A phenylalanine flanked by two aspartates on one helix is the landmark of this binding site, which extends into neighbouring loops. The target is a CheY-like response regulator receiver domain protein from Desulfatibacillum, and the binder is a helical miniprotein of 64 residues.

Target sequence: MALEWTVLIVDDEGPIRSSLSDFLEDDGFITIQADSAEEGLSVVKNNPEINAAVVDIRLPGEDGNAFILQAHAIRPDMKFIIYTGSTDYSLPASVRKAGVDPAQVLHKPLQDIATLTAAIRRALGETD

Starting binder: GPEEEKERTRLENLAEFAKKVEQTSGNEREHYKFMVSGTIEALLKMGTVPADWLISQYDKYMAL

Predicted complex (target, then binder):
């Protein structure tokens, strides 16, 4: 079996967060959930096995950009997928410097969960 | 137990997403329709909820 990747899901909408967890686990990922940037950072600090995070930019308090920057500072090798409904989201230069490229920004709605799982695997260096 | 809790959570999520499909339009509605579809698939895989009821829910909300 291939290495099982651990993915943190950061999203304040409980039903979406738990459903994304189900979808990713069906594709062979191990998932951890956080409902805010603050909880997400605590999880990153306490779980060195996390390989990537799927982050909603619209979070309570600080937005997902702040989470990404702080998580990157703690764990530079961690990968990020931005999954956002914001139609006018522009990837900040600071977040790009943290290793997020435009291909790692996915806009809701998706037509297929495979778009998300492929983006995660590509960010983690898997070849198709 | 844990399986019963998982089923309950998925049914609650399905109800919430279905409500959002009815309450929204455009890209937002399509996002919740995507969530309905994925949740029904997860419930079908569990095999603990009647499949004919799940299919009827799918048909209902995808048609909106």
């Amino acid at each position: 079996m291939a290495l099982e990747w651990t993915v943190l899901i950061v999203d304040d909408e409980g039903p979406i967060r738990s459903s994304l967890s189900d979808f990713l686990e069906d594709d062979g990922f191990i998932t951890i959930q956080a409902d805010s940037a603050e909880e997400g950072l605590s999880v990153v600090k306490n779980n060195p096995e996390i390989n990537a995070a799927v982050v909603d930019i619209r979070l309570p308090g600080e937005d997902g950009n702040a989470f990404i920057l702080q998580a990157h500072a703690i764990r530079p090798d961690m990968k990020f997928i931005i999954y956002t409904g914001s139609t006018d989201y522009s990837l900040p230069a600071s977040v790009r410097k943290a290793g997020v490229d435009p291909a790692q920004v996915l806009h809701k709605p998706l037509q297929d969960i495979a778009t998300l799982t492929a983006a995660i695997r590509r960010a983690l260096g898997e070849t198709d | 137990g844990p399986e019963e809790e998982k089923e309950r959570t998925r049914l609650e999520n399905l109800a919430e997403f279905a409500k959002k499909v009815e309450q929204t339009s455009g890209n937002e509605r399509e996002h919740y329709k995507f969530m309905v579809s994925g949740t029904i698939e997860a419930l079908l895989k569990m095999g603990t909820v009647p499949a004919d009821w799940l299919i009827s829910q799918y048909d209902k909300y995808m048609a909106l």

On the binder's first helix, R10 forms a salt bridge with target D22, while N13, E16 and F17 gather around target P15. The second helix reaches from the target's K108 to D112 loop across to that phenylalanine, F23, and nearby D26. All structures and outcomes here are computed, and none is measured. Every edit is to the binder, and each mutant is built from and compared with the running best, initially the starting design.

## Mutant 1: positions 17 and 32

F17->Y/Y32->F is far inferior by the score. In the running best, F17 rests against target P15, I16 and S19, and Y32 hydrogen-bonds to target E13. One edit adds a hydroxyl to a largely nonpolar contact, and the other removes a hydroxyl from a polar one. Either could be costly, but the mutant has no reliable placement on the target from which to judge.

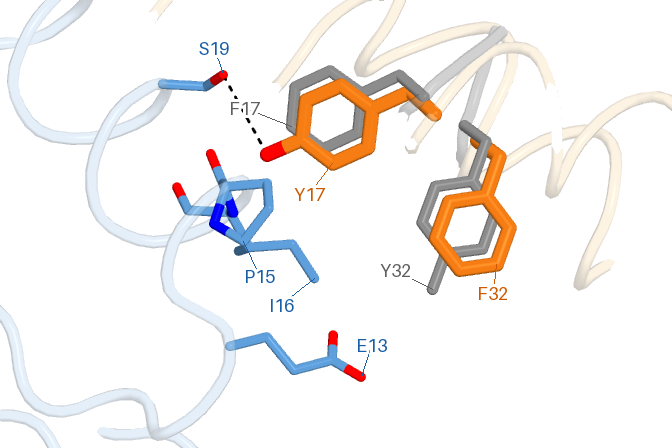
F17->Y/Y32->F near target E13, P15, I16 and S19, with old side chains gray, new ones orange and target residues blue. Dashes in these pictures mark polar contacts in a single prediction; the discussion ignores those that don't recur across predictions.

## Mutant 2: positions 32 and 34

The score rates Y32->M/F34->P far inferior, and its binding geometry is uncertain. F34 normally lies along target L110, Q111, D112 and I113. Proline removes that ring and may distort the second helix, while methionine cannot reproduce the tyrosine's hydrogen bond to target E13. The two effects cannot be separated.

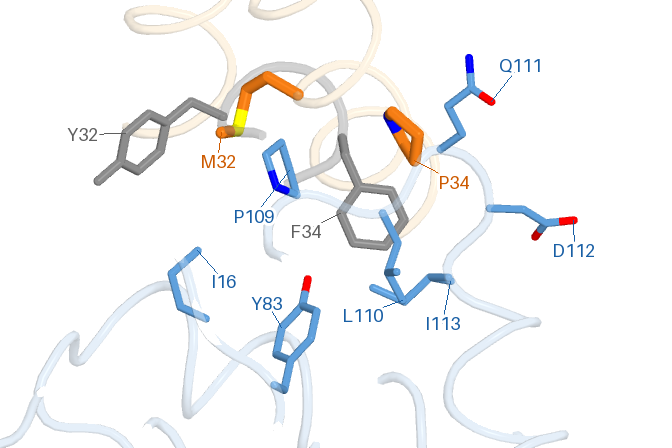
Y32->M/F34->P with target I16, Y83 and P109 through I113.

## Mutant 3: positions 10 and 35

R10->Y/M35->E also comes out far inferior, with no dependable model of the complex. Tyrosine lacks the charge that pairs R10 with target D22. Glutamate puts a carboxylate where M35 meets target I16 and F23, and burying an unpaired charge is generally expensive. Both edits may contribute.

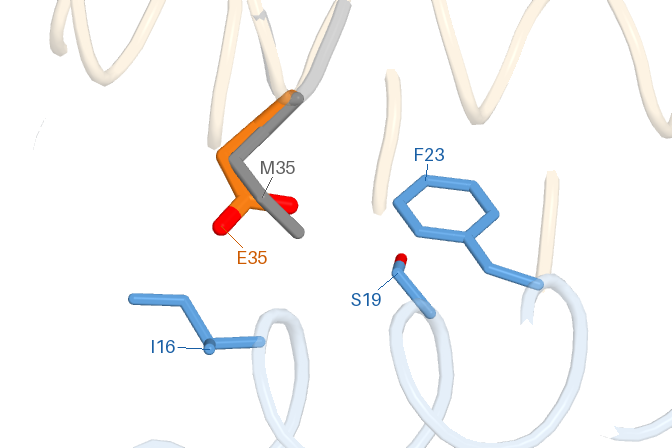
M35->E, overlaid on the earlier design's pose, beside target I16, S19 and F23.

## Mutant 4: positions 13 and 45

With N13->L/K45->R, the design is inferior by the score. N13 touches target P15 and hydrogen-bonds to target S18, a bond that leucine's side chain cannot make. Arginine keeps the charge that K45 offers target D26 but changes its reach and shape. The mutant cannot be placed with confidence, so these explanations are tentative.

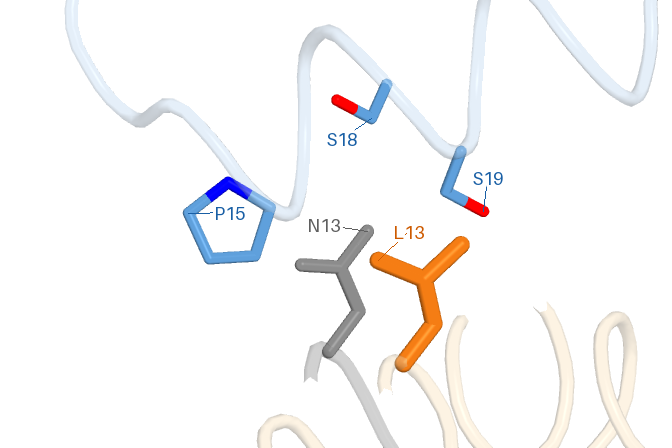
N13->L next to target P15, S18 and S19.

## Mutant 5: position 59

D59->N is superior by the score and becomes the running best. This position on the third helix makes no consistent contact with the target as either residue. The edit removes a negative charge, but the contacts do not explain the gain.

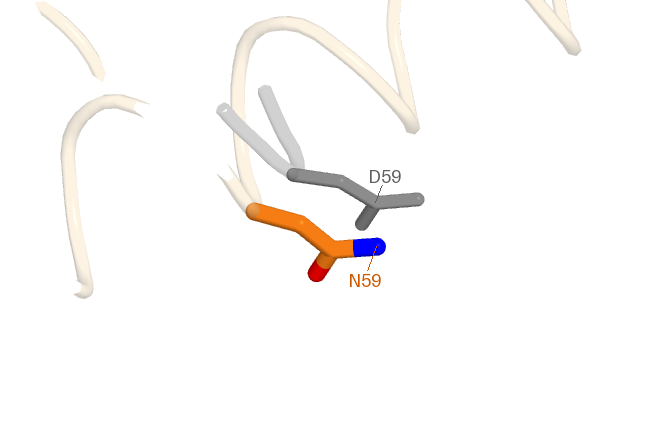
D59->N, with no target residue near enough to draw.

## Mutant 6: position 9

T9->I leaves the score essentially level and is not kept. Threonine and isoleucine alike only graze target S18 from the first helix, so the change in polarity probably has little to act on.

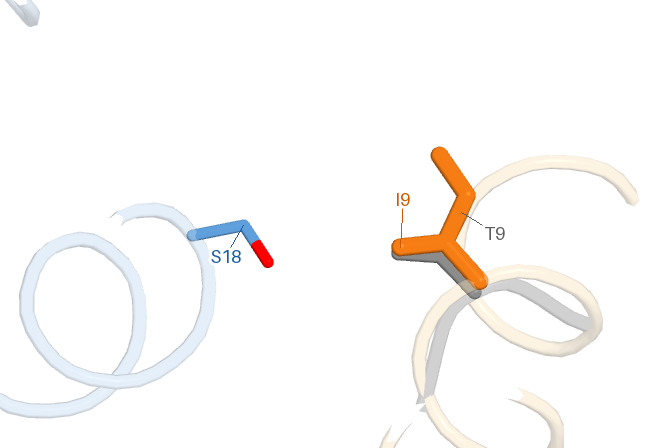
T9->I beside target S18.

## Mutant 7: positions 30 and 31

By the score, E30->D/H31->Y is far inferior. In the running best, E30 leans on target P109, and H31 sits among target Y83, K108 and P109. Aspartate shortens the first side chain, and tyrosine enlarges the second. Lost reach or crowding could be responsible, though no trustworthy pose emerges to show which.

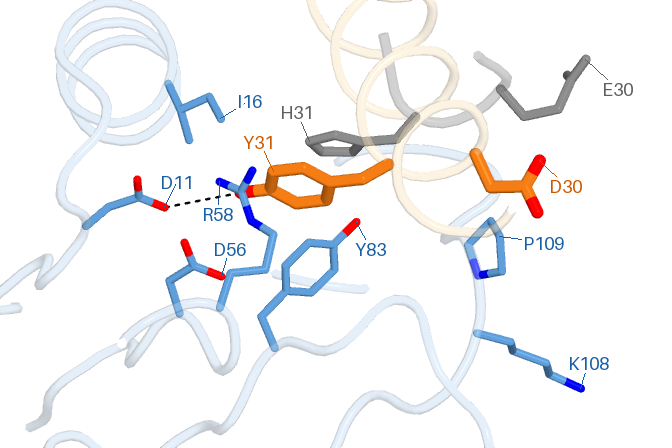
E30->D/H31->Y with target D11, I16, D56, R58, Y83, K108 and P109.

## Mutant 8: positions 9 and 42

T9->I/A42->I is far superior by the score, and both edits join N59 in the running best. A42, on the second helix, has no lasting contact with the target, whereas I42 packs against target D22, F23 and D26. The salt bridge from binder K45 to target D26, seen in the starting design, is also regained.

I9 still only brushes target S18, and that edit alone makes no appreciable difference, so the credit appears to belong to I42. Its branched hydrocarbon probably fills space over the target's F23 ring that alanine is too short to reach.

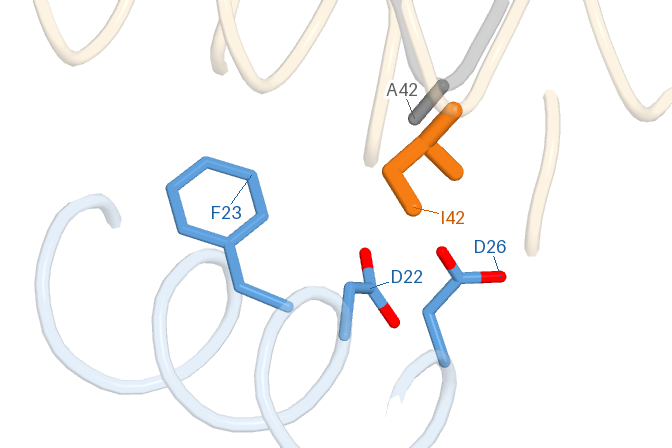
A42->I with target D22, F23 and D26.

## Mutant 9: position 16

E16->S scores about the same as the running best, which keeps E16. Glutamate lies against target P15, while the shorter serine scarcely reaches it. This first-helix contact seems to contribute little.

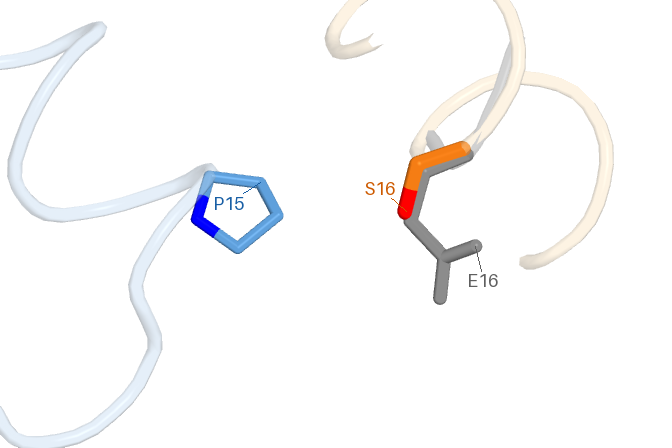
E16->S beside target P15.

## Mutant 10: position 34

F34->R proves far inferior by the score. Arginine still contacts target L110 and adds hydrogen bonds to the backbone of target L110 and Q111, but it gives up the ring's packing on target Q111, D112 and I113. The likely lesson is that new hydrogen bonds need not repay the cost of losing nonpolar contact and drawing a charge out of water.

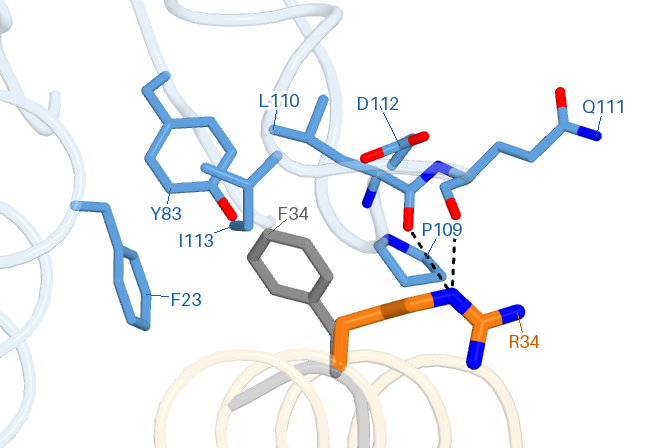
F34->R among target F23, Y83 and P109 through I113.

## Mutant 11: position 42

I42->K makes the design far inferior by the score. Lysine keeps contact with target F23 and D26 and forms a salt bridge to the latter, but it loses target D22, and binder K45 loses its own bridge to D26. One ion pair thus replaces another, while a charge arrives beside a ring that is probably better served by isoleucine.

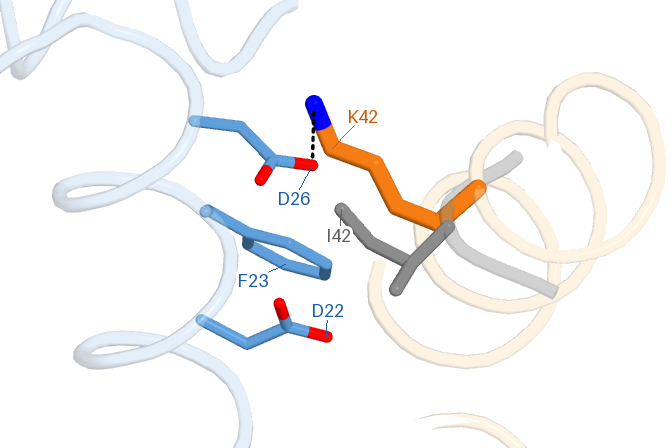
I42->K with target D22, F23 and D26.

## Mutant 12: positions 13 and 34

N13->D/F34->W is far inferior to the running best, and its position on the target is unresolved. N13 hydrogen-bonds to target S18 and S19 by this stage, and aspartate removes its side-chain donor while adding a charge. Tryptophan may be too bulky for the space F34 occupies along target L110 to I113. Neither edit can be singled out.

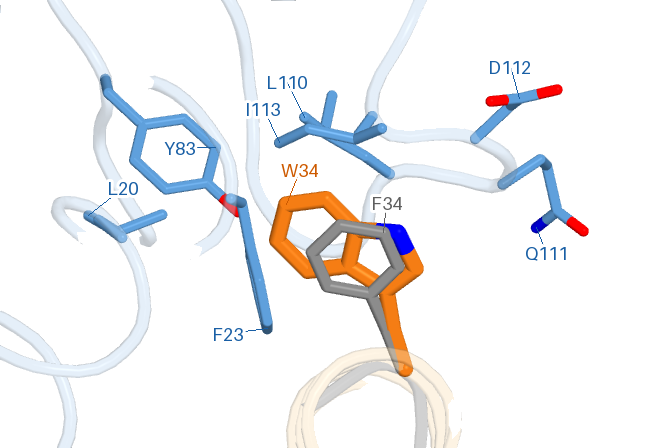
F34->W, overlaid on the earlier design's pose, with target L20, F23, Y83 and L110 through I113.

## Mutant 13: position 34

F34->M roughly ties by the score, so F34 stays. Methionine retains target L110 and I113 while letting go of Q111 and D112, and the hydrogen bond from binder Y32 to target E13 disappears. Set beside the arginine result, this suggests that nonpolar contact with the leucine and isoleucine matters more than aromaticity. The Y32 bond also looks dispensable in this setting.

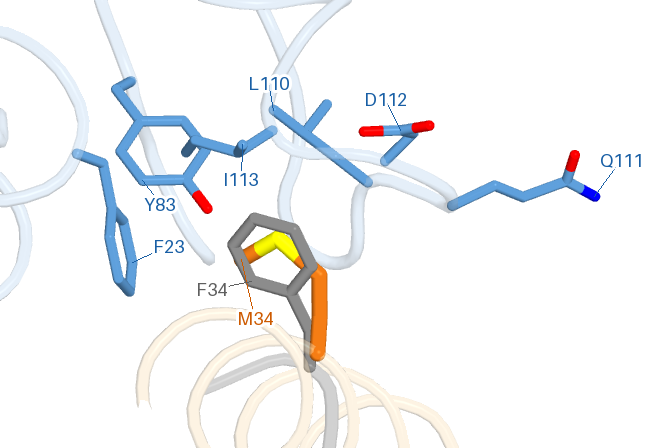
F34->M with target F23, Y83 and L110 through I113.

## Mutant 14: positions 15 and 31

The score hardly moves with A15->R/H31->N, and neither edit is carried forward. Binder position 15 makes no regular target contact before or after. N31 keeps the histidine's contacts with target K108 and P109 but not Y83, so a smaller polar residue appears adequate here.

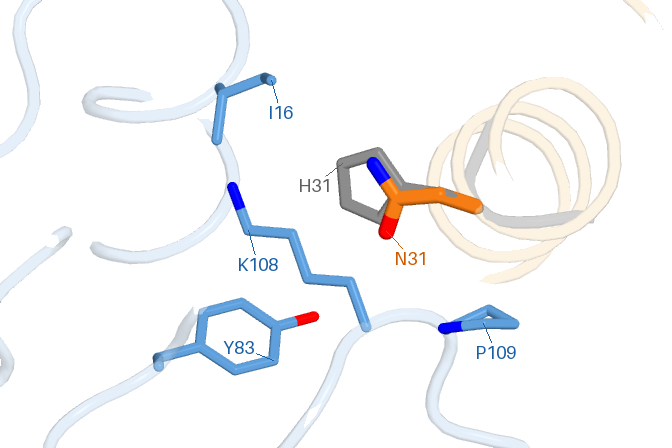
H31->N near target I16, Y83, K108 and P109.

## Mutant 15: positions 16 and 17

E16->R/F17->I is on a par with the running best and does not replace it. R16 still meets target P15, and I17 holds target P15 and I16 but loses S19. Elsewhere, binder Y32 gains packing on target E13, binder M35 reaches target S19 and L20, and binder N13 loses its hydrogen bond to target S19. These gains and losses may offset each other.

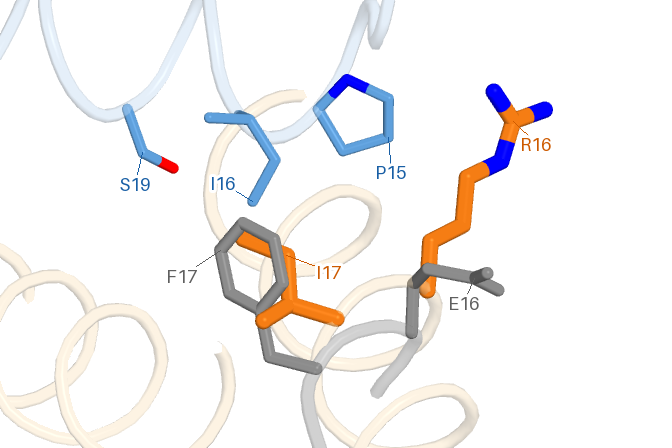
E16->R/F17->I with target P15, I16 and S19.

## Mutant 16: positions 10 and 45

R10->V/K45->Q is far inferior by the score and yields no convincing bound arrangement. The edits remove the positive charges that pair with target D22 and D26. Losing those salt bridges is a plausible cause, although the share of each is unknown.

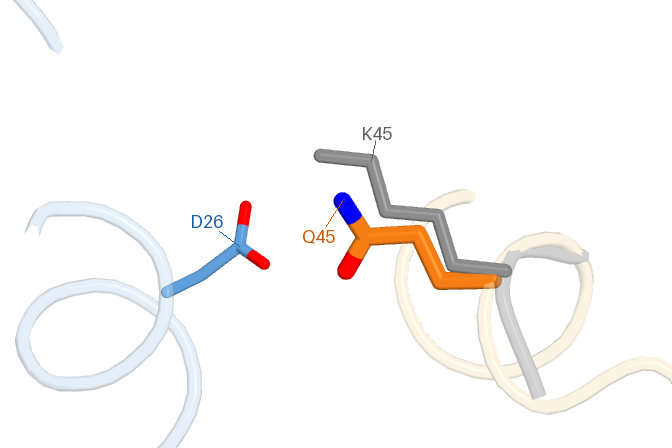
K45->Q, overlaid on the earlier design's pose, beside target D26.

## The final design

The best design overall is mutant 8, which carries T9->I/A42->I/D59->N. It is far superior to the start by the score, and its interface is predicted with confidence.

Final binder: GPEEEKERIRLENLAEFAKKVEQTSGNEREHYKFMVSGTIEILLKMGTVPADWLISQYNKYMAL

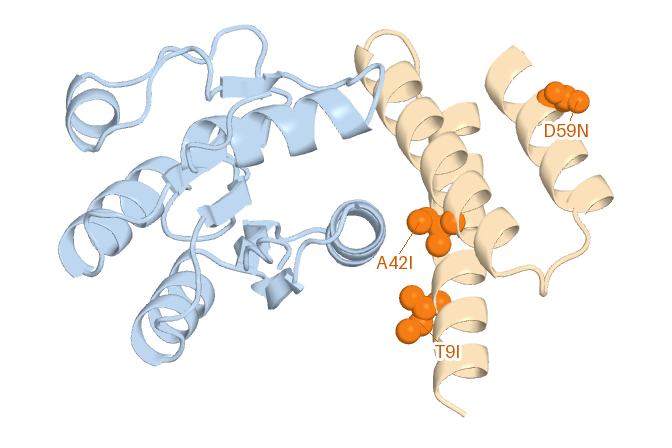
The final complex, with the target pale blue, the binder pale orange and side chains that differ from the start as orange spheres.

## What this target wants

The predictions favor a nonpolar core on the binder: isoleucine at 42 over target F23, methionine at 35 against target I16 and F23, and phenylalanine or methionine at 34 against target L110 and I113. Binder position 17 covers target P15 and I16 with phenylalanine, or with isoleucine when accompanied by R16.

Around that core, the favored designs keep R10 and K45 opposite target D22 and D26, N13 by target S18 and S19, Y32 by target E13, and histidine or asparagine at 31 by target P109. These preferences rest on paired edits and are less certain. Binder positions 9, 15 and 16 tolerate the changes tried, and N59 is favored for reasons the contacts do not reveal.

The clearest thing to avoid is a positive charge at binder position 34 or 42, even when it makes new polar contacts. The paired edits also suggest caution with proline or tryptophan at 34, an acid at 35, tyrosine at 17 or 31, and removal of the charges facing the target's two aspartates.